# Replacements in a minibinder against a Chloroflexota aminopeptidase

The target is an aminopeptidase from Chloroflexota.

Target sequence: MYEDFAPKLAQVITEFSIPVHPGNLVYITGNLEAEPLITALYEATLRCGGNPMTNVHLPGHQELYFEYATDQQLEFLNPAMMGIVESIDVFYNISAPLNTRALTQVDPQKLTQRQNANRPMLEVYKRRTDARELRWNICGWPTQAGAQQADMGLLAYTAFMYKACALDQDDPVAHWQALRERQDVLVNWLKGKHHAEVKGPGIEMSFDFAGRDWVNCWGDENFPDGEIFTSPVEDSVNGHVEFNFPTNYGGREINGVKLTFKDGVVVEASAEKGEDYLLSQLDLDDGARRLGEFAIGTNLGIQQFTGNTLFDEKIGGTVHMAVGRGFIESQSENLDSMVHWDMVHDMKDGGEIHIDGELFYRAGEFMV

Starting binder sequence: MTMKRMLDLVEEVMDNGIDLGEKIQEAIEKGKSDEEIQSIIDEMFAGMSDSERDLVIDVMFNMLS

The predicted pose of the binder on its target:
């Protein structure tokens, strides 16, 4: 396998994604399967002058907890954990699923009881994140469960993730720095612009984004990353799209989604598979029939659809859009919808984006 | 996924859980089927793809445990 995977990934994370500064308290979490990355992050943090601490979750502990915990234990707010959350400067959150069904048999009332008892801790995360006191990300590590979800063998999945993180580049840190800088140029160029026209095989759409920021997703929240996104002005979306990737939502695979927008509203919708479910979601509330997101994937190291949000929204040469809820960061007014359903569309076969009449994007390349 | 969206999704799961016990109790008292009760439980994660739900659960565990 790649013996240098964990060390290289840890270098990029601690030097680029969420840089460690001397004196930082760095909290590293993940399950046991992620141990190679946990250990590499621990070492890299020390080399950066940070003070690392780890919390390694062992298999079966959650099941035992919910089997035996009393109401008093389920309602316990751990003061040691509160101290950690109030004190840490950096939090590396490693997603390395071992069994995505491990808690299926847990009584849902116990699960929500435990979760709700931790609400004061969530409020500290929100406050410190908003105040920029706590910097943290989500990063994946290859597992059999992740490989199975991606319809890959573990070796193929590991190789895919290695490339997605640009660890096959001569200098991965420099690669990511260049991606960030390039995306800053794009986002700055989009400032003060108003109108997008998107056209290509299976897509012909337009929208306004006046007063809506484009957000540079360069790897400081998810790693790997590679995306810029905005929230269209809600009543400005017109046109149609026939999505050419499958989508998974609510435990269902939906194929061949076609949407038609008029003055911001989905007025026609169909699917080759899962149409009744699609229509039911679009009818949940008024916001569900409006776009909340339009985004461009920029990671050329990701060229394969996996069914995993961390990777699919970053595929270089694609766009994605979400019906329903948008984002505060891009000044969406569609913030209350119960739906947020991302769908990916391939632009590599001659797809174009024109901004205020100027060619901005063609087939995976930006012209500005 | 932004950290702000992650935190919002975590909060929504928590909020949806407040009503879950009451909804299940009412459904049992009205004689609802096991399938109808399961549908109520599934609403906790409404508005999420399967990969988002799994990620949210994983991150919640890492954040709060």
């Amino acid at each position: 396998m790649y013996e240098d995977f964990a060390p290289k990934l840890a270098q990029v994370i601690t030097e680029f994604s969420i840089p460690v500064h001397p004196g930082n308290l760095v909290y590293i979490t993940g399950n046991l399967e992620a141990e190679p990355l946990i250990t590499a992050l621990y070492e890299a943090t020390l080399r950066c002058g940070g003070n690392p601490m780890t919390n390694v979750h062992l298999p079966g502990h959650q099941e035992l907890y919910f089997e035996y915990a009393t109401d008093q234990q389920l309602e316990f707010l751990n003061p040691a954990m509160m101290g950690i959350v109030e004190s840490i400067d950096v939090f590396y959150n490693i997603s390395a699923p071992l069994n995505t069904r491990a808690l299926t048999q847990v009584d849902p009332q116990k699960l929500t009881q435990r979760q709700n008892a931790n609400r004061p801790m969530l409020e500290v995360y929100k406050r410190r994140t908003d105040a920029r006191e706590l910097r943290w990300n989500i990063c994946g590590w290859p597992t059999q469960a992740g490989a199975q979800q991606a319809d890959m063998g573990l070796l193929a999945y590991t190789a895919f993730m290695y490339k997605a993180c640009a660890l096959d580049q001569d200098d991965p840190v420099a690669h990511w720095q260049a991606l960030r800088e390039r995306q800053d140029v794009l986002v700055n160029w989009l400032k003060g612009k108003h109108h997008a026209e998107v056209k290509g095989p299976g897509i012909e759409m337009s929208f306004d984004f006046a007063g809506r920021d484009w957000v540079n997703c360069w790897g400081d929240e998810n790693f790997p990353d590679g995306e810029i996104f905005t929230s269209p002005v809600e009543d400005s979306v017109n046109g149609h799209v026939e999505f050419n990737f499958p989508t998974n939502y609510g435990g269902r695979e939906i194929n061949g989604v076609k949407l038609t927008f008029k003055d911001g509203v989905v007025v026609e919708a169909s699917a080759e598979k899962g149409e009744d479910y699609l229509l039911s979601q679009l009818d949940l509330d008024d916001g569900a029939r409006r776009l909340g997101e339009f985004a461009i994937g920029t990671n050329l190291g990701i060229q394969q659809f996996t069914g995993n949000t961390l990777f699919d929204e970053k595929i270089g040469g694609t766009v994605h859009m979400a019906v329903g809820r948008g984002f505060i960061e891009s000044q969406s007014e569609n913030l209350d919808s119960m739906v947020h359903w991302d769908m990916v569309h391939d632009m590599k076969d001659g797809g174009e984006i024109h901004i205020d009449g100027e060619l901005f994007y063609r087939a995976g390349e930006f012209m500005v | 996924m932004t950290m702000k969206r992650m935190l919002d999704l975590v909060e929504e799961v928590m909020d949806n859980g407040i009503d879950l016990g009451e909804k299940i109790q009412e459904a049992i008292e009205k004689g609802k089927s096991d399938e109808e009760i399961q549908s109520i439980i599934d609403e906790m994660f409404a508005g999420m793809s399967d990969s988002e739900r799994d990620l949210v659960i994983d991150v919640m565990f890492n954040m709060l445990s």

All structures and binding outcomes here come from computed models of the complex, not from measurements.

## Trial 1: L20V

Should L20V be considered a gain-of-binding variant?

Result: No, predicted binding is about the same, so the starting design remains the incumbent, the best so far. In binder helix 1, L20 rests against target P108, while the shorter valine makes no steady contact. That contact appears to contribute little.

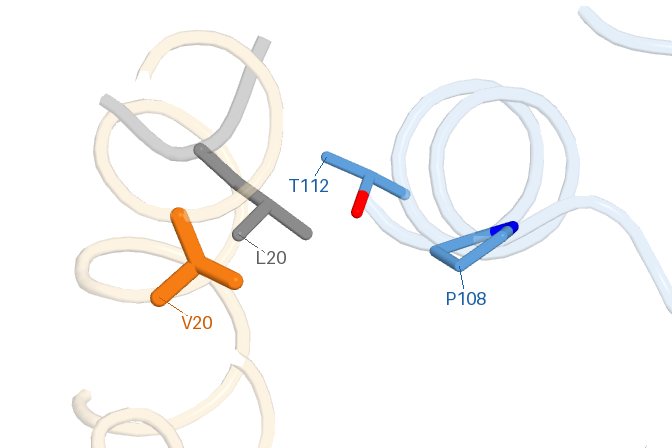
L20V near target P108 and T112, with the old side chain gray, the new one orange and target residues blue. Throughout, dashed lines are the polar contacts of just the one model drawn; some don't hold up in repeat predictions, and the text doesn't count them.

## Trial 2: V59D

What happens to binding in the V59D variant?

Result: It is predicted to go down, and the incumbent stays. In binder helix 3, V59 sits against target N93 and I138. Aspartate trades this packing for a hydrogen bond to N93, and binder D58 loses its bond to target S95. Putting a charge beside a hydrophobic surface probably costs more than the new bond repays.

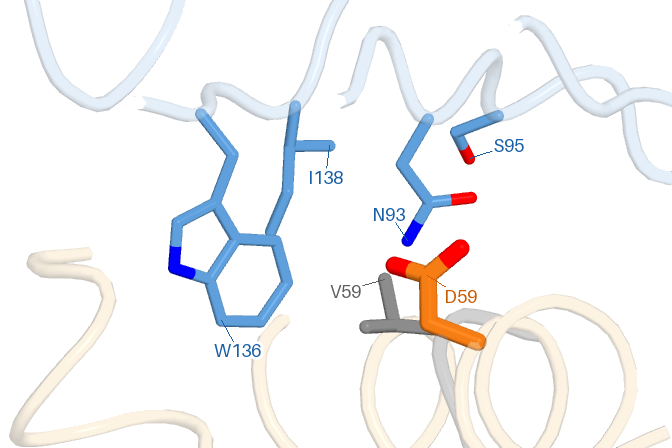
V59D among target N93, S95, W136 and I138.

## Trial 3: M63Q

What's the binding verdict on M63Q?

Result: Indifferent, with no real change predicted, so the incumbent stands. In binder helix 3, M63 lies against target Y125 and W136, and its backbone hydrogen-bonds to Y125. Glutamine meets target N93 instead, and binder N62 loses its hydrogen bond there. Gains elsewhere, including a salt bridge from binder D8 to target K126, may offset the losses.

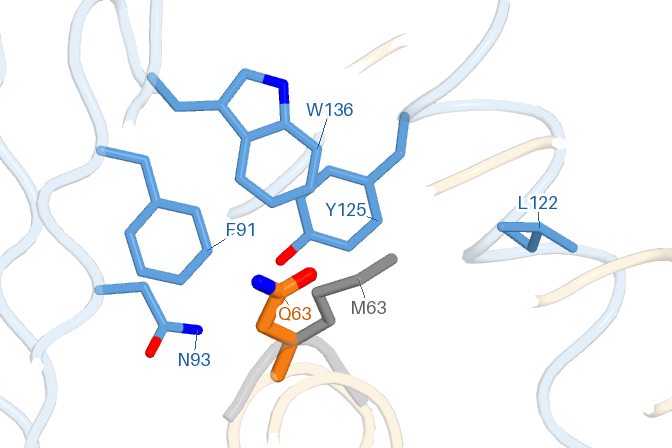
M63Q with target F91, N93, L122, Y125 and W136.

## Trial 4: M3I, L20P and S49R

If M3I, L20P and S49R went into the binder, would the complex be more or less stable?

Result: Far less stable in the prediction, and none is kept. Binder I3 retains methionine's contacts and adds target N137. Binder P20 loses target P108, while R49, in a binder loop, reaches target Y249 and D342. Proline lacks a backbone amide hydrogen and could disturb helix 1, but this trial cannot single out a cause.

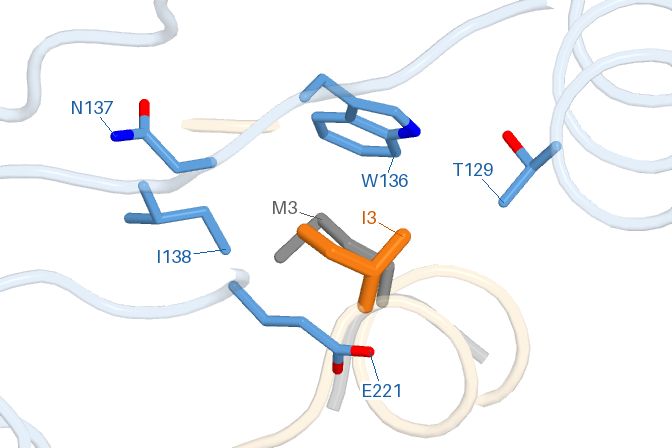
M3I beside target W136, N137, I138 and E221.

## Trial 5: K4E, E11K and S49N

Do K4E, E11K and S49N leave binding unchanged?

Result: No, predicted binding goes down, and the incumbent stays. The binder shifts on the target. In its helix 1, E4 pairs with target K314 but lies near the acidic target residues E227, E293 and E313. Binder position 11 exchanges a salt bridge with target K126 for one with target E221, and binder N49 only grazes the surface. Binder M3 also loses target W136 and I138. Charge repulsion and lost packing are plausible causes, though no replacement is isolated.

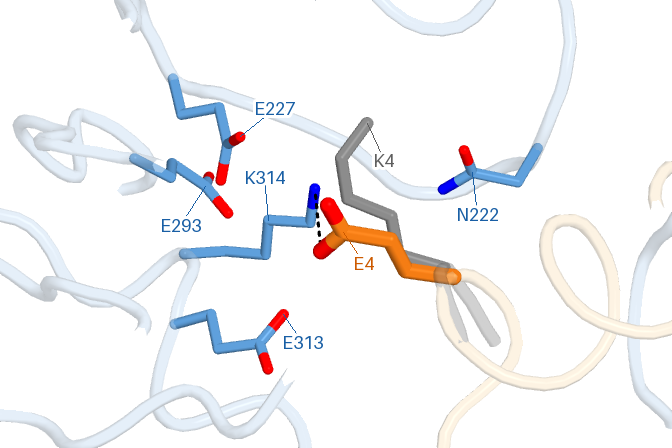
K4E near target E227, E293, E313 and K314, with the old binder laid onto the new pose.

## Trial 6: A46I

Should I expect A46I to boost binding?

Result: Yes, a boost is predicted, and this variant becomes the incumbent. In a binder loop, A46 scarcely reaches target M338, whereas the larger, hydrophobic isoleucine settles against it. Binder T2 also gains target F327 and E329, and binder S49 gains target Y249, although binder L7 loses target Y125. The benefit may combine local packing with these wider adjustments.

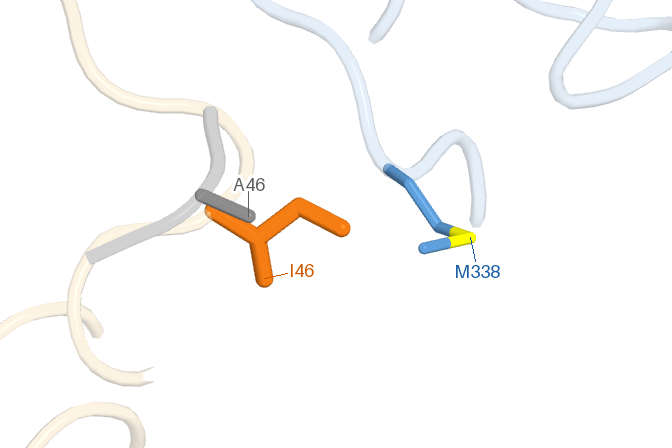
A46I next to target M338.

## Trial 7: K4R, E12R and S65N

Should the combination of K4R, E12R and S65N be considered a gain-of-binding variant?

Result: Yes, it gains predicted binding, and all three join A46I in the incumbent. Binder K4 only brushes target I328 and E329, but R4 packs against the former and forms a salt bridge with the latter. Binder position 12 gives up its salt bridge to target R325, and the terminal N65 keeps serine's backbone hydrogen bond to target N55. R4 offers the most visible explanation, but the credit belongs to the set.

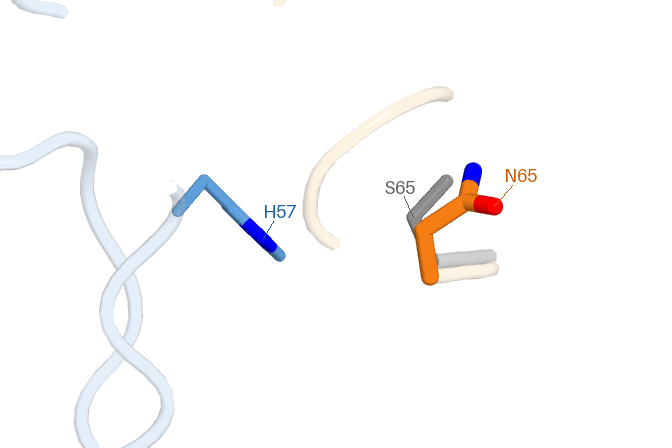
S65N near target H57.

## Trial 8: N62Y

What happens to binding in the N62Y variant?

Result: It is predicted to fall sharply, so the incumbent keeps N62. This helix 3 asparagine fits against target T29 and N93 and hydrogen-bonds to target H57, N93 and the I94 backbone. Tyrosine has only a backbone hydrogen bond to H57 and contact with target Q62. Its bulky ring probably cannot fit the polar network that the small amide serves.

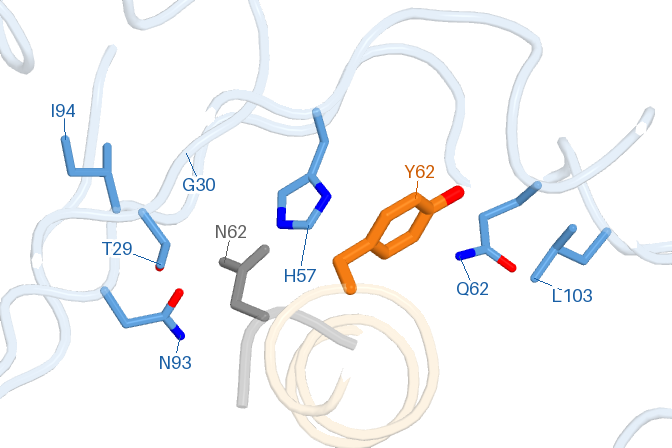
N62Y among target T29, H57, Q62, N93 and I94.

## Trial 9: M63I

What's the binding verdict on M63I?

Result: Unfavorable, with weaker binding predicted, and the incumbent stays. Like methionine, binder I63 touches target F91, Y125 and W136 and bonds to Y125 through its backbone, so the local contacts do not explain the decline. Isoleucine's branching near the backbone may suit this helix less well than unbranched methionine or glutamine. Farther away, binder T2 loses target F229, F327 and E329.

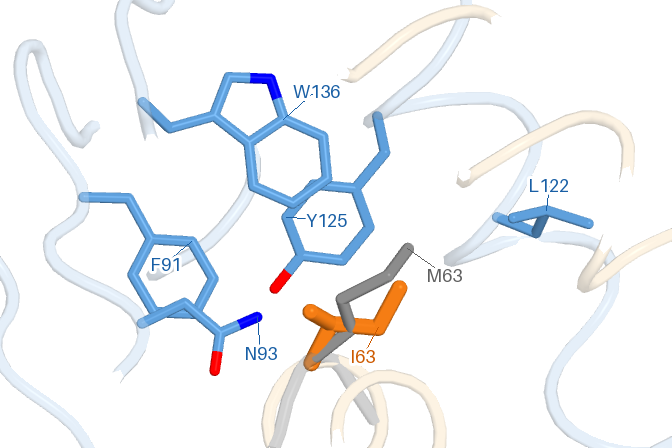
M63I beside target F91, Y125 and W136.

## Trial 10: M60L

If M60L went into the binder, would the complex be more or less stable?

Result: Less stable, as modelled, so the incumbent retains M60. Both side chains reach target Q115 from binder helix 3, leaving no clear local explanation. Distant changes may matter: binder T2 loses target F229 and E329, though binder M3 gains target I138.

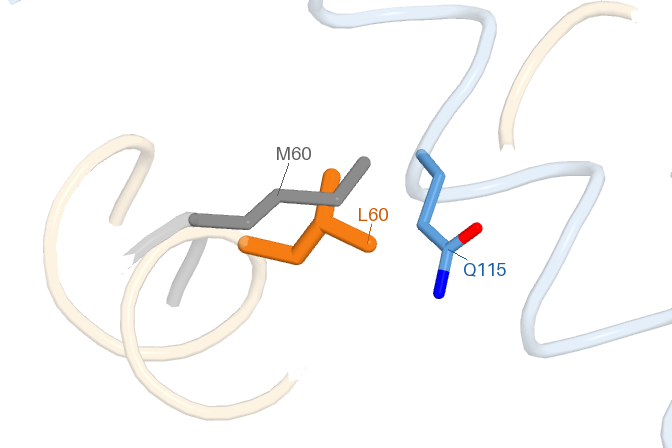
M60L next to target Q115.

## Trial 11: M3I

Does M3I leave binding unchanged?

Result: Yes, predicted binding is essentially unchanged, and the incumbent keeps M3. Isoleucine preserves packing with target W136 and E221 and the backbone hydrogen bond to E221, while exchanging target N137 for I138. Either hydrophobic side chain seems adequate. This points toward L20P or S49R as the trouble in trial 4, although the incumbent has since changed.

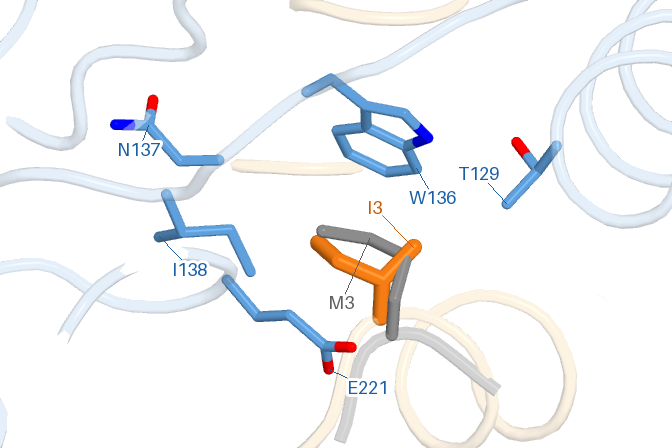
M3I with target T129, W136, N137, I138 and E221.

## Trial 12: M14I, G17L and G21S

Should I expect M14I, G17L and G21S to boost binding?

Result: No, expect a steep decline in modelled binding; the incumbent stays. All three lie in binder helix 1. I14 keeps target R119 but exchanges L122 for Q115. L17 adds packing against target L111, T112 and Q115 and a backbone hydrogen bond to T112, while S21 hardly engages the target. Lost hydrophobic contact or added bulk could unsettle the helix, but their effects cannot be separated.

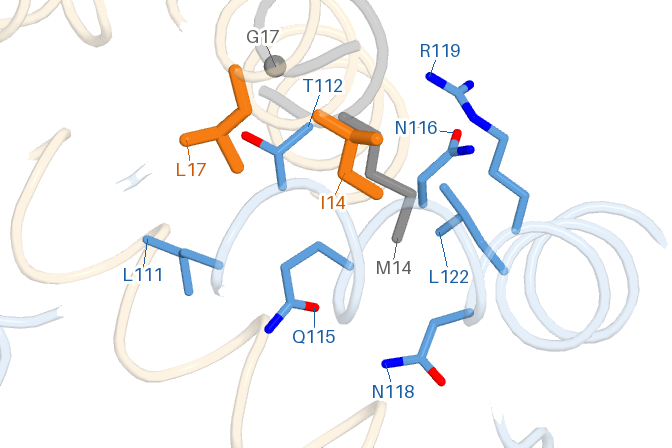
M14I and G17L along target L111, T112, Q115, R119 and L122.

## Trial 13: M60L, N62Y and M63I

Should the combination of M60L, N62Y and M63I be considered a gain-of-binding variant?

Result: No, it loses predicted binding and is not kept. Binder L60 still meets target Q115, and binder I63 exchanges target W136 for N93. Binder Y62 lacks asparagine's hydrogen bonds to target N93 and I94, but packs against target H57, Q62 and L103. That extra packing may be why the loss is milder than with N62Y alone.

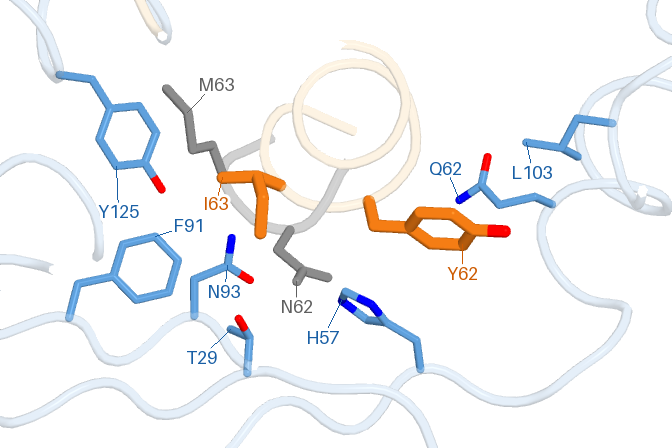
M63I and N62Y among target H57, Q62, F91, N93, L103 and Y125.

## Trial 14: R5Y, G17L and D58E

What happens to binding in the variant with R5Y, G17L and D58E?

Result: It is predicted to drop a long way, and the incumbent stays. In binder helix 1, Y5 keeps target F327 and H340 and hydrogen-bonds to target R325, removing a like-charge pairing. Binder L17 again reaches target T112 and Q115, and binder E58 keeps the hydrogen bond to target S95. These contacts do not explain the drop. Elsewhere, binder L20 and M44 lose target T112, and binder D50 loses a backbone bond to target N248. G17L is suspect because trial 12 shares it, but it is never tested alone.

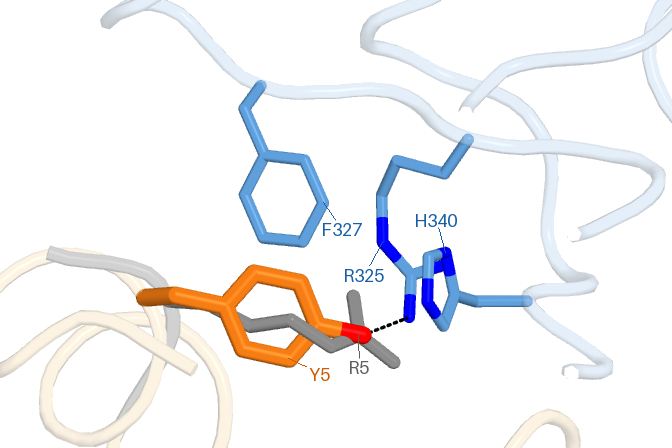
R5Y near target R325, F327 and H340.

## The final design

The overall best is the trial 7 design, carrying K4R, E12R, A46I and S65N. Its predicted binding is far better than the starting design's, and its interface is modelled with confidence.

Final binder sequence: MTMRRMLDLVERVMDNGIDLGEKIQEAIEKGKSDEEIQSIIDEMFIGMSDSERDLVIDVMFNMLN

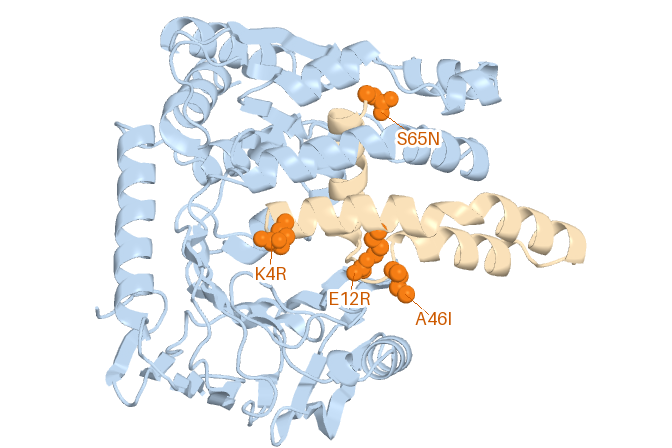
The whole final complex, with the target pale blue, the binder pale orange and side chains that differ from the start as orange spheres.

## What this target wants from a binder

In binder helix 3, the predictions favor a small polar amide at position 62, bonding to target H57, N93 and I94. Around it they favor hydrophobic V59 against target W136 and I138, methionine at 60, and an unbranched side chain at 63.

In binder helix 1, they accept methionine or isoleucine at 3 against target W136, and leucine or valine at 20. They favor R4, paired with target E329, as part of a set with R12 and N65. The best design also retains acidic E11 and D15 opposite target K126 and R119. At loop position 46, isoleucine is favored over alanine, although its contact with target M338 is not steady in the final model.

The predictions argue against aspartate at binder position 59, leucine at 60, tyrosine at 62 and isoleucine at 63. Proline at 20, leucine at 17 and the charge reversals K4E and E11K also warrant caution, though that evidence comes only from combined replacements.